# Shaping a nanobody against a phage head-tail connector protein

The surface this nanobody covers is mostly helical, with a short loop at one edge, and it mixes nonpolar side chains with polar and charged ones. It belongs to a phage head-tail connector protein from Eggerthellaceae, and the sequence used may be just one domain of that protein.

Target sequence: MELLDECRIAVRVASRSLDPELEMLIADAKRDMERVGVRPELLGDDAMDAMAKSAVVCFVKSHFGLDASPDERAFFEQSYRSHVAALLNSDANSASGGGAA

Starting nanobody: QVQLVESGGGLVQAGGSLRLSCAASGSISNVLLEGWYRQAPGKQRELVAAIDLEAFEMYADSVKGRFTISRDNAKNTVYLQMNSLKPGDTAVYYCNLDIAEEDYPVSYWGQGTQVTVSS

Folding the sequences together gives this model.
Amino acid sequence: MELLDECRIAVRVASRSLDPELEMLIADAKRDMERVGVRPELLGDDAMDAMAKSAVVCFVKSHFGLDASPDERAFFEQSYRSHVAALLNSDANSASGGGAA
Amino acid sequence: QVQLVESGGGLVQAGGSLRLSCAASGSISNVLLEGWYRQAPGKQRELVAAIDLEAFEMYADSVKGRFTISRDNAKNTVYLQMNSLKPGDTAVYYCNLDIAEEDYPVSYWGQGTQVTVSS
């Protein structure tokens, strides 16, 4: 399943009319992860790391729309940071795996 | 079509423990998120704990260190181990399962189980 489709389902939106907002949030999540040290190889559209994908979903649930309660948004914001921390500490994010061939 | 059967609620004294179970049956595929919500009288429903498709565990701040979510894939069952219970944990607890069915999001809910923590 494509990441955009997973995000749309996660926020329980049936219409594709909000896809531009979802795409913007996906890009924001990836940019934030790169900024803190996640290797770009884990964030690619074709071979995205599974933990990175879960982090994006949490980010989207935390920021999408105005219908979620402040507590639910805070829950998923903290969950996003926890996923990113786990990803930063993973073997997949190590410098030896980052493209040295 | 998925059916969720909850069990394990009840009355317990503060400091005690309970284990909630949520058994899922039916056509279960493309699981995105499983979790537990709770709702106390006069309050909004709140997300308590969740486990994602990669088995990453997530918790509300109010229950971290006391509650543990886990999944048994062989039994299609999600558990919530609740330790060091406080009167503020008193609520109806609901199991939730979010799946993708043929490109449509589908959310399933249990009927809820009462947890009452006496001081």
């Amino acid at each position: 399943m494509e990441l955009l489709d997973e995000c749309r389902i996660a926020v329980r939106v049936a219409s594709r009319s909000l896809d531009p907002e979802l795409e913007m949030l996906i890009a924001d999540a990836k940019r934030d992860m790169e900024r803190v040290g996640v290797r770009p190889e884990l964030l690619g559209d074709d071979a995205m790391d599974a933990m990175a994908k879960s982090a994006v979903v949490c980010f989207v649930k935390s920021h999408f729309g105005l219908d979620a309660s402040p507590d639910e948004r805070a829950f998923f914001e903290q969950s996003y940071r926890s996923h990113v921390a786990a990803l930063l500490n993973s073997d997949a994010n190590s410098a030896s795996g980052g493209g040295a061939a | 079509q998925v059916q969720l059967v909850e069990s394990g609620g009840g009355l317990v004294q503060a400091g005690g423990s309970l284990r909630l179970s949520c058994a899922a049956s039916g056509s279960i595929s493309n699981v995105l998120l499983e979790g537990w919500y709770r709702q106390a009288p006069g309050k909004q429903r709140e997300l308590v704990a969740a486990i994602d498709l990669e088995a990453f565990e997530m918790y509300a701040d109010s229950v971290k260190g006391r509650f543990t979510i886990s999944r048994d894939n062989a039994k299609n069952t999600v558990y919530l181990q609740m330790n060091s219970l406080k009167p503020g944990d008193t609520a109806v607890y609901y199991c939730n399962l979010d799946i993708a069915e043929e490109d449509y999001p589908v959310s399933y809910w249990g009927q809820g189980t009462q947890v009452t923590v006496s001081s």

Residues are numbered sequentially along each chain, not by an antibody scheme. Every structure and outcome here is a computed prediction, with nothing measured at the bench.

At the start, the nanobody's CDR1 loop touches target Ile9, while CDR3 meets Ile9 and Arg12. CDR2 and nearby framework residues lie across the target helices that carry Ala50, Met51, Ser54, Phe75, Phe76 and His83. Each trial makes one mutation in the current lead, initially this starting design, and is judged against it.

## CDR2 and the helical face

What does Asp52Phe do in the middle of CDR2?

It is predicted to strengthen binding by a large margin. The aspartate makes a hydrogen bond to target Ser54, whereas the phenylalanine rests against Ser54, Val57, Cys58, Lys61 and Phe76. Neighbors join in: binder Leu32 reaches target Ala10, Leu53 reaches Ser54, and Met58 reaches Cys58. This largely nonpolar patch probably suits an aromatic ring better than a carboxylate, which is costly to remove from water. The mutant becomes the current lead.

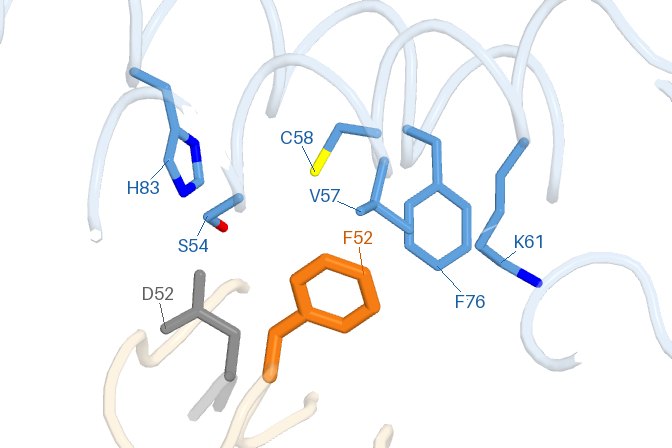
Asp52Phe is shown with target Ser54, Val57, Cys58, Lys61, Phe76 and His83, with the old side chain gray, the new one orange and target residues blue. The close-ups each come from a single predicted structure, whose polar contacts are dashed; a bond that most other predictions lack is treated as absent in the text.

## CDR3 and the region around target Ile9

How does Pro105Gly fare in CDR3?

Predicted binding is reduced. Proline nestles against target Ile9, Arg12, Val13 and Ala14, but glycine only grazes Ile9, and binder Met58 also loses touch with target Cys58. Removing the ring takes away nonpolar surface and probably loosens the loop, so Pro105 stays.

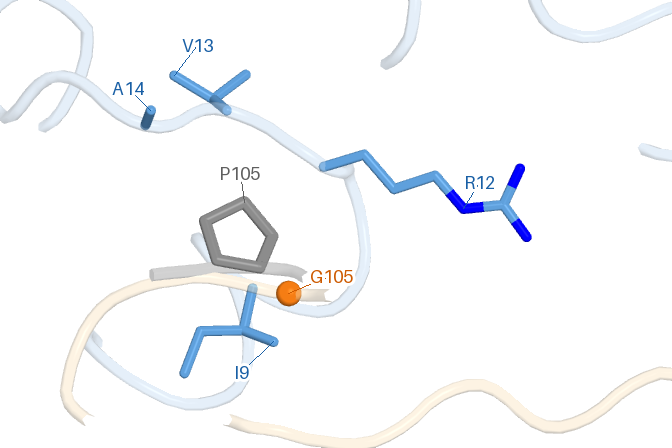
Pro105Gly is shown beside target Ile9, Arg12, Val13 and Ala14.

What follows from Ala100Glu, earlier in the same loop?

The calculation disfavors it. Both side chains lie against target Ile9, which offers nothing to balance a negative charge. Binder Asn96 gains a hydrogen bond to target Arg12, while Phe52 loses its contact with Lys61. Either the charge or that shift could be the cost, and the alanine is kept.

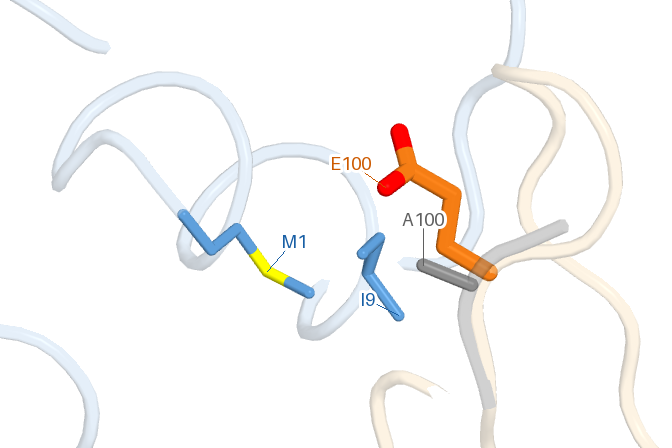
Ala100Glu is shown with target Met1 and Ile9.

What is the effect of Val106Tyr in CDR3?

It scores below the current lead and is dropped. Neither valine nor tyrosine makes lasting contact with the target, so the contacts do not explain the result. An effect on the loop's own shape is possible.

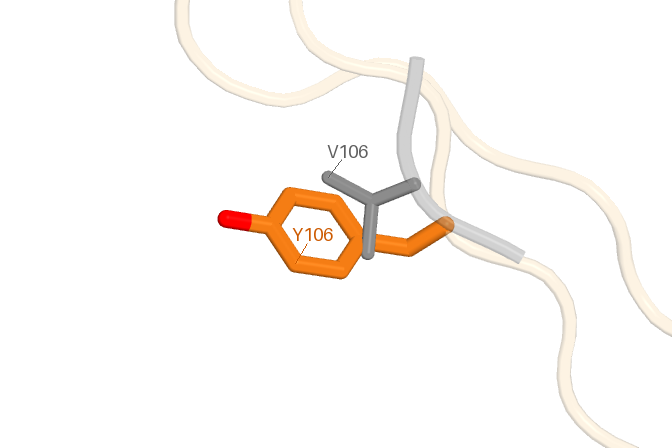
Val106Tyr is shown with no target residue near enough to draw.

## Positions across CDR2 and CDR3

How does the interface respond to Leu53Ile in CDR2?

The swap is predicted to be very damaging. Leucine leans on target Ser54, but with isoleucine the nanobody can no longer be placed reliably on the target. The two are equal in size and similarly nonpolar, which points to shape: isoleucine branches right next to the backbone and may fit this turn poorly. Leu53 remains.

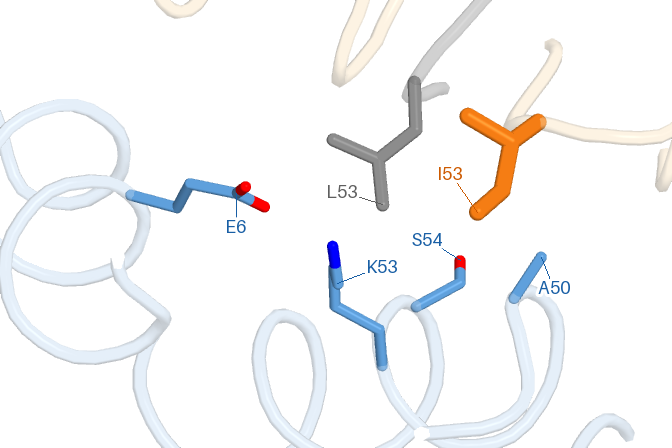
Leu53Ile is shown with target Glu6, Ala50, Lys53 and Ser54.

What does Asp103Ser do in CDR3?

Predicted binding is essentially unchanged. The aspartate forms a salt bridge with target Arg16, while serine gives that up and just brushes Ile9. The bridge apparently adds little, as is common for charge pairs exposed to water. The current lead keeps its aspartate.

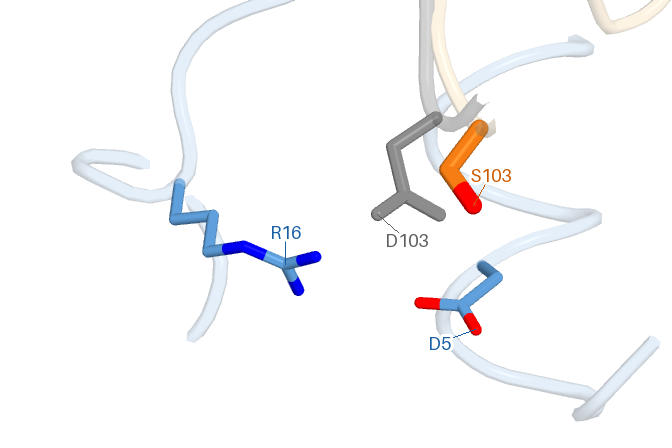
Asp103Ser is shown near target Asp5 and Arg16.

Back in CDR2, what comes of Leu53Thr?

It scores far below the current lead and is set aside. Leucine's contact with target Ser54 gives way to an uncertain arrangement of the whole complex. Threonine is shorter and more polar, and it shares isoleucine's early branch, so it plausibly cannot stand in for leucine's shape.

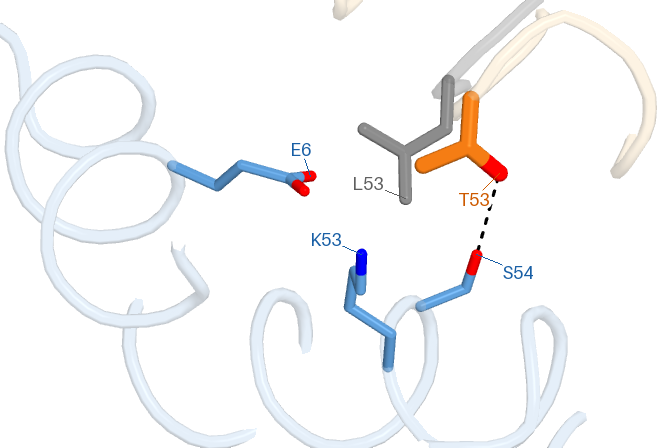
Leu53Thr is shown with target Glu6, Lys53 and Ser54.

How is Pro105Trp received in CDR3?

The calculation strongly disfavors it. Proline fits against target Ile9 and the Arg12 to Ala14 loop, whereas the tryptophan variant has no dependable binding geometry. The bulky side chain may crowd that spot, and the backbone loses proline's restraint. The mutation is discarded.

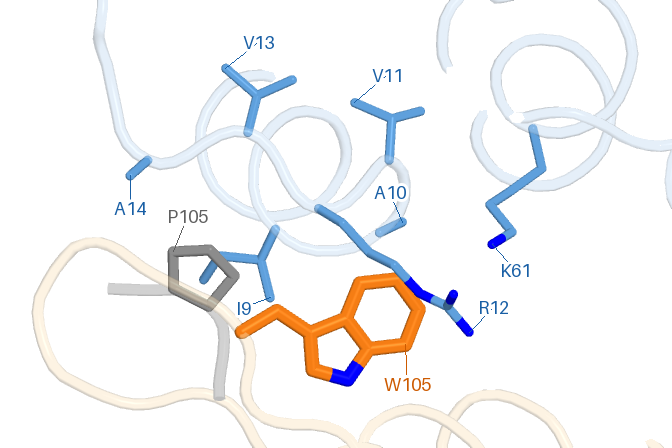
Pro105Trp is shown with target Ile9, Ala10, Val11, Arg12, Val13, Ala14 and Lys61.

What happens with Ala50Asn, at the beginning of the nanobody's CDR2?

It is predicted to weaken binding sharply. The alanine makes only glancing contact with target Phe75, yet asparagine leaves the docking unresolved. A larger, polar group may lack both room and hydrogen-bond partners beside that aromatic ring. Even a lightly touching residue can be hard to replace, and the alanine stays.

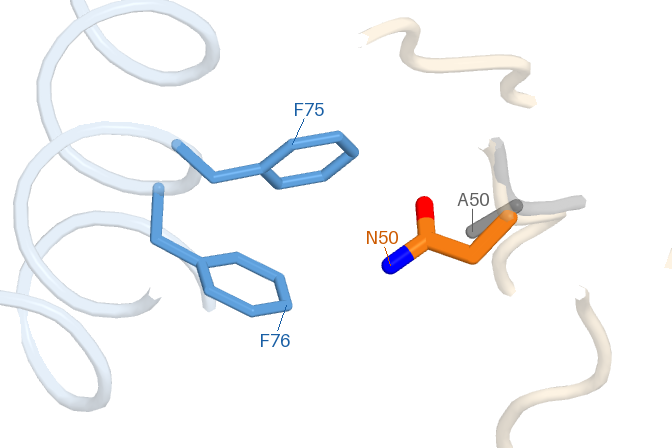
Ala50Asn is laid onto the earlier design's pose, beside target Phe75 and Phe76.

Where does Pro105Phe leave the design?

It ranks far below the current lead in the calculation and is not kept. Proline's contacts with target Ile9, Arg12, Val13 and Ala14 are replaced by no trustworthy placement. Since glycine, tryptophan and phenylalanine all do worse, the position seems to depend on proline's compact, rigid ring.

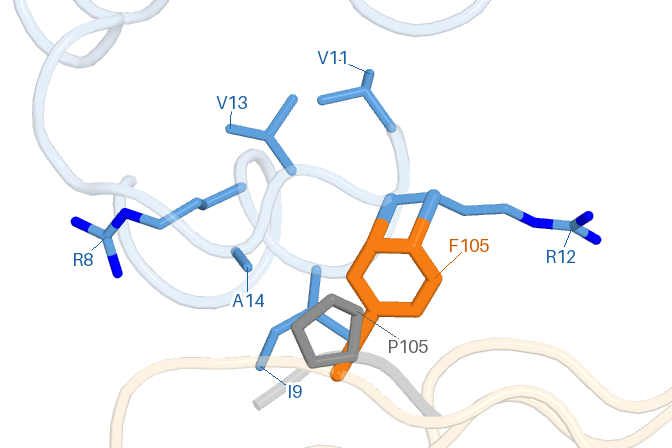
Pro105Phe is shown with target Arg8, Ile9, Val11, Arg12, Val13 and Ala14.

What does Phe56Lys do in CDR2?

Predicted binding is greatly reduced. The phenylalanine covers target Ala50, Met51 and Ser54, and with lysine the complex is no longer well defined. These uncharged residues are probably better served by a flat nonpolar ring than by a flexible chain with a charged tip. Phe56 is retained.

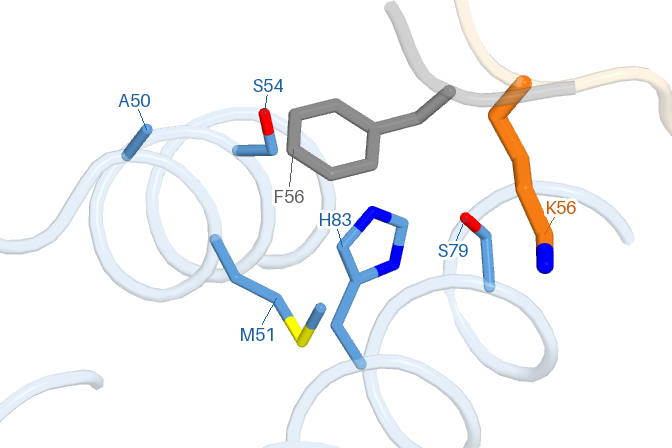
Phe56Lys is shown with target Ala50, Met51, Ser54, Ser79 and His83.

And how does Phe56Ile compare?

It also scores far below the current lead and is rejected. Isoleucine is nonpolar, yet it yields no convincing complex in place of the ring's contacts with target Ala50, Met51 and Ser54. Hydrophobicity alone appears insufficient, so the ring's breadth or reach probably matters.

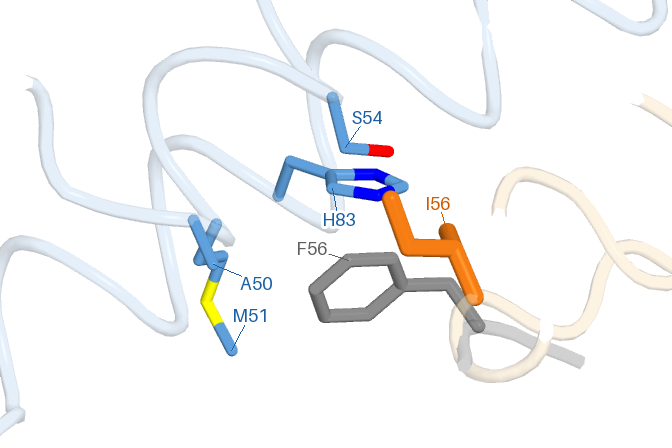
Phe56Ile is laid onto the earlier design's pose, with target Ala50, Met51, Ser54 and His83.

What about Phe56Arg?

This mutation is predicted to be severely damaging. Arginine has length and a flat end, but that end is charged, and the nanobody again finds no settled position. All the replacements tried are consistent with target Ala50, Met51 and Ser54 preferring an aromatic cover, and Phe56 stays.

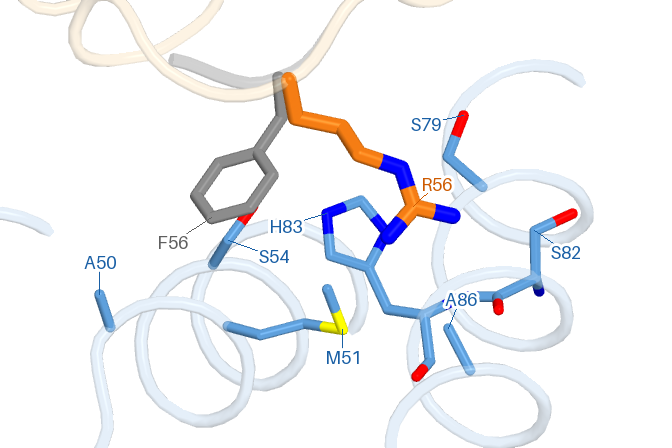
Phe56Arg is laid onto the earlier design's pose, with target Ala50, Met51, Ser54, Ser79, Ser82, His83 and Ala86.

## CDR3 and the loop at target Arg12

How does Tyr104Leu fare in CDR3?

The calculation favors it. Tyrosine and leucine both rest on target Ala14, and the new contact appears far away, between binder Asp61 and target Gln78. A smaller aliphatic side chain may let the nanobody seat itself differently, though the contacts do not establish why it helps. This design becomes the current lead.

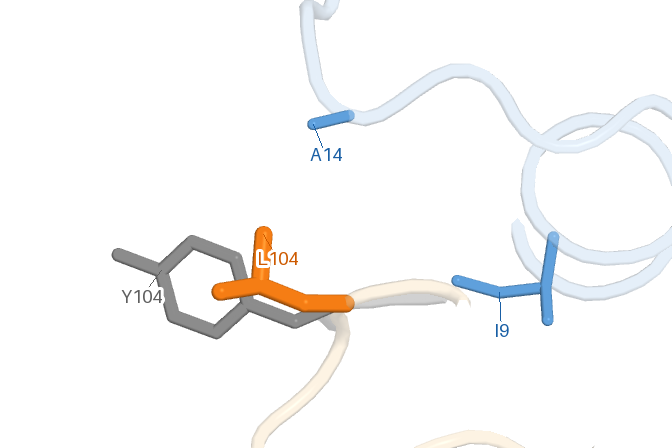
Tyr104Leu is shown with target Ile9 and Ala14.

What results from Ser107Arg, further along CDR3?

Predicted binding is improved. Serine hydrogen-bonds to target Arg12, while the new arginine lies against Arg12, bringing like charges close together. That would normally be a penalty, but arginines can stack their flat ends, and the added contact may outweigh the repulsion. The explanation is tentative. Arg107 joins Phe52 and Leu104 in the current lead.

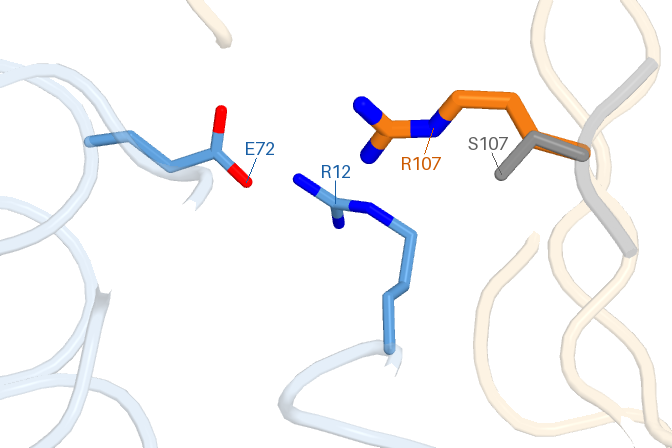
Ser107Arg is shown with target Arg12 and Glu72.

## CDR2 and its framework border

What does Leu53Ser do in this background?

It is predicted to weaken binding greatly. In the current lead, leucine touches both target Glu6 and Ser54, spanning separate helices. With serine, the docking becomes unreliable. Serine has no early branch, so branching cannot explain every loss here, and the common factor is more likely the absence of leucine's particular reach and shape. The mutation is dropped.

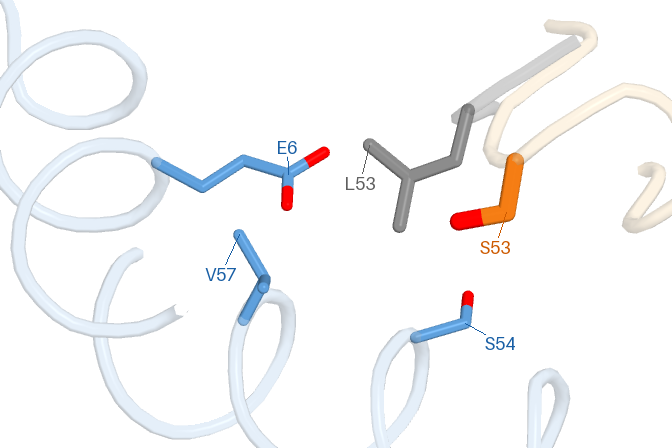
Leu53Ser is laid onto the earlier design's pose, with target Glu6, Ser54 and Val57.

What is the effect of Tyr59Val, at the end of CDR2?

The variant scores far below the current lead. Its backbone hydrogen bond to target Gln78 survives, but the surroundings shift. Binder Met58 loses target Cys58 and Phe76 while gaining Ser82, and Leu53 loses Glu6. Binder Ala50 presses closer to target Phe75, and Arg107 approaches the likewise positive Lys61. The tyrosine may help hold CDR2 in place, so that its removal disturbs the neighbors. It stays.

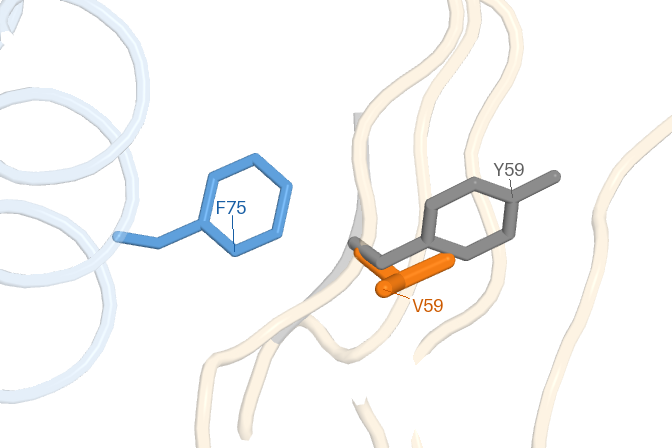
Tyr59Val is shown near target Phe75.

How does Leu53Thr behave now that CDR3 carries Leu104 and Arg107?

Again the calculation strongly disfavors it, and it is not adopted. Leucine's contacts with target Glu6 and Ser54 give way to a complex that cannot be modelled with confidence. Getting this result in both backgrounds suggests that the preference for leucine is independent of those CDR3 mutations.

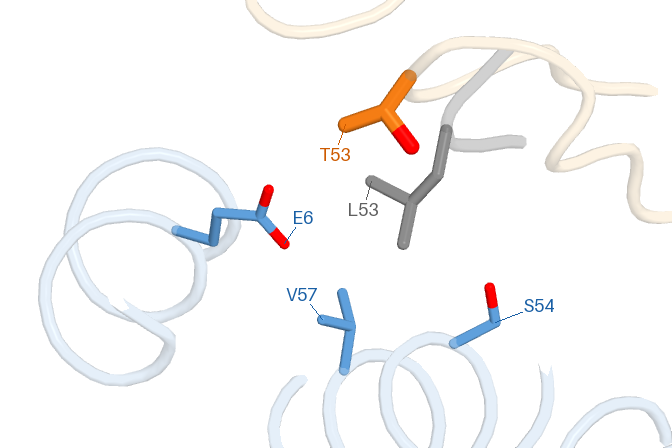
Leu53Thr is shown with target Glu6, Ser54 and Val57.

## What this target wants from a binder

The best design overall carries Asp52Phe, Tyr104Leu and Ser107Arg. It scores far above the starting nanobody, and its interface is predicted with confidence.

Final nanobody: QVQLVESGGGLVQAGGSLRLSCAASGSISNVLLEGWYRQAPGKQRELVAAIFLEAFEMYADSVKGRFTISRDNAKNTVYLQMNSLKPGDTAVYYCNLDIAEEDLPVRYWGQGTQVTVSS

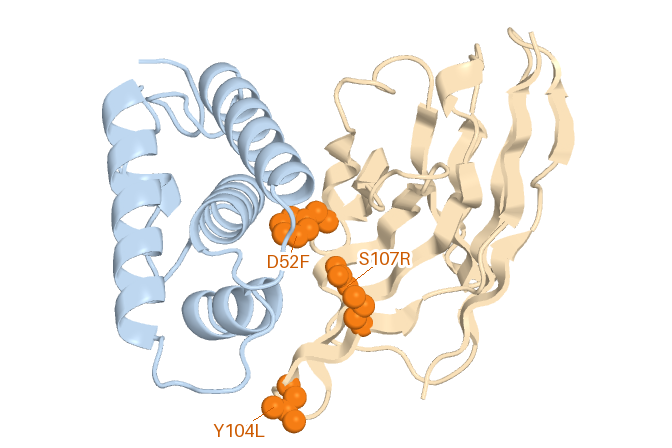
The whole final complex is shown with the target pale blue, the binder pale orange and the side chains that differ from the start as orange spheres.

On the helical face, the predictions favor well-fitted nonpolar side chains in CDR2. That means an aromatic ring at binder position 52 against target Val57, Cys58, Lys61 and Phe76, and another at 56 over target Ala50, Met51 and Ser54. They also favor leucine at 53, a small alanine at 50 and tyrosine at 59. Binder Leu33, Leu47, Met58 and Ala60 cover target Phe75 and Phe76, and binder Tyr37 hydrogen-bonds to Glu72, though these positions are untested.

Around target Ile9 and the adjoining loop, the predictions favor alanine at binder position 100, leucine at 104, proline at 105 and, despite the neighboring Arg12, arginine at 107. The salt bridge from Asp103 appears dispensable.

The calculations argue against charge at binder positions 52, 56 and 100, a larger polar residue at 50, glycine or aromatic bulk at 105, and tyrosine at 106. They also caution against treating nonpolar residues as interchangeable: isoleucine at 53 or 56 and valine at 59 are all predicted to weaken binding greatly.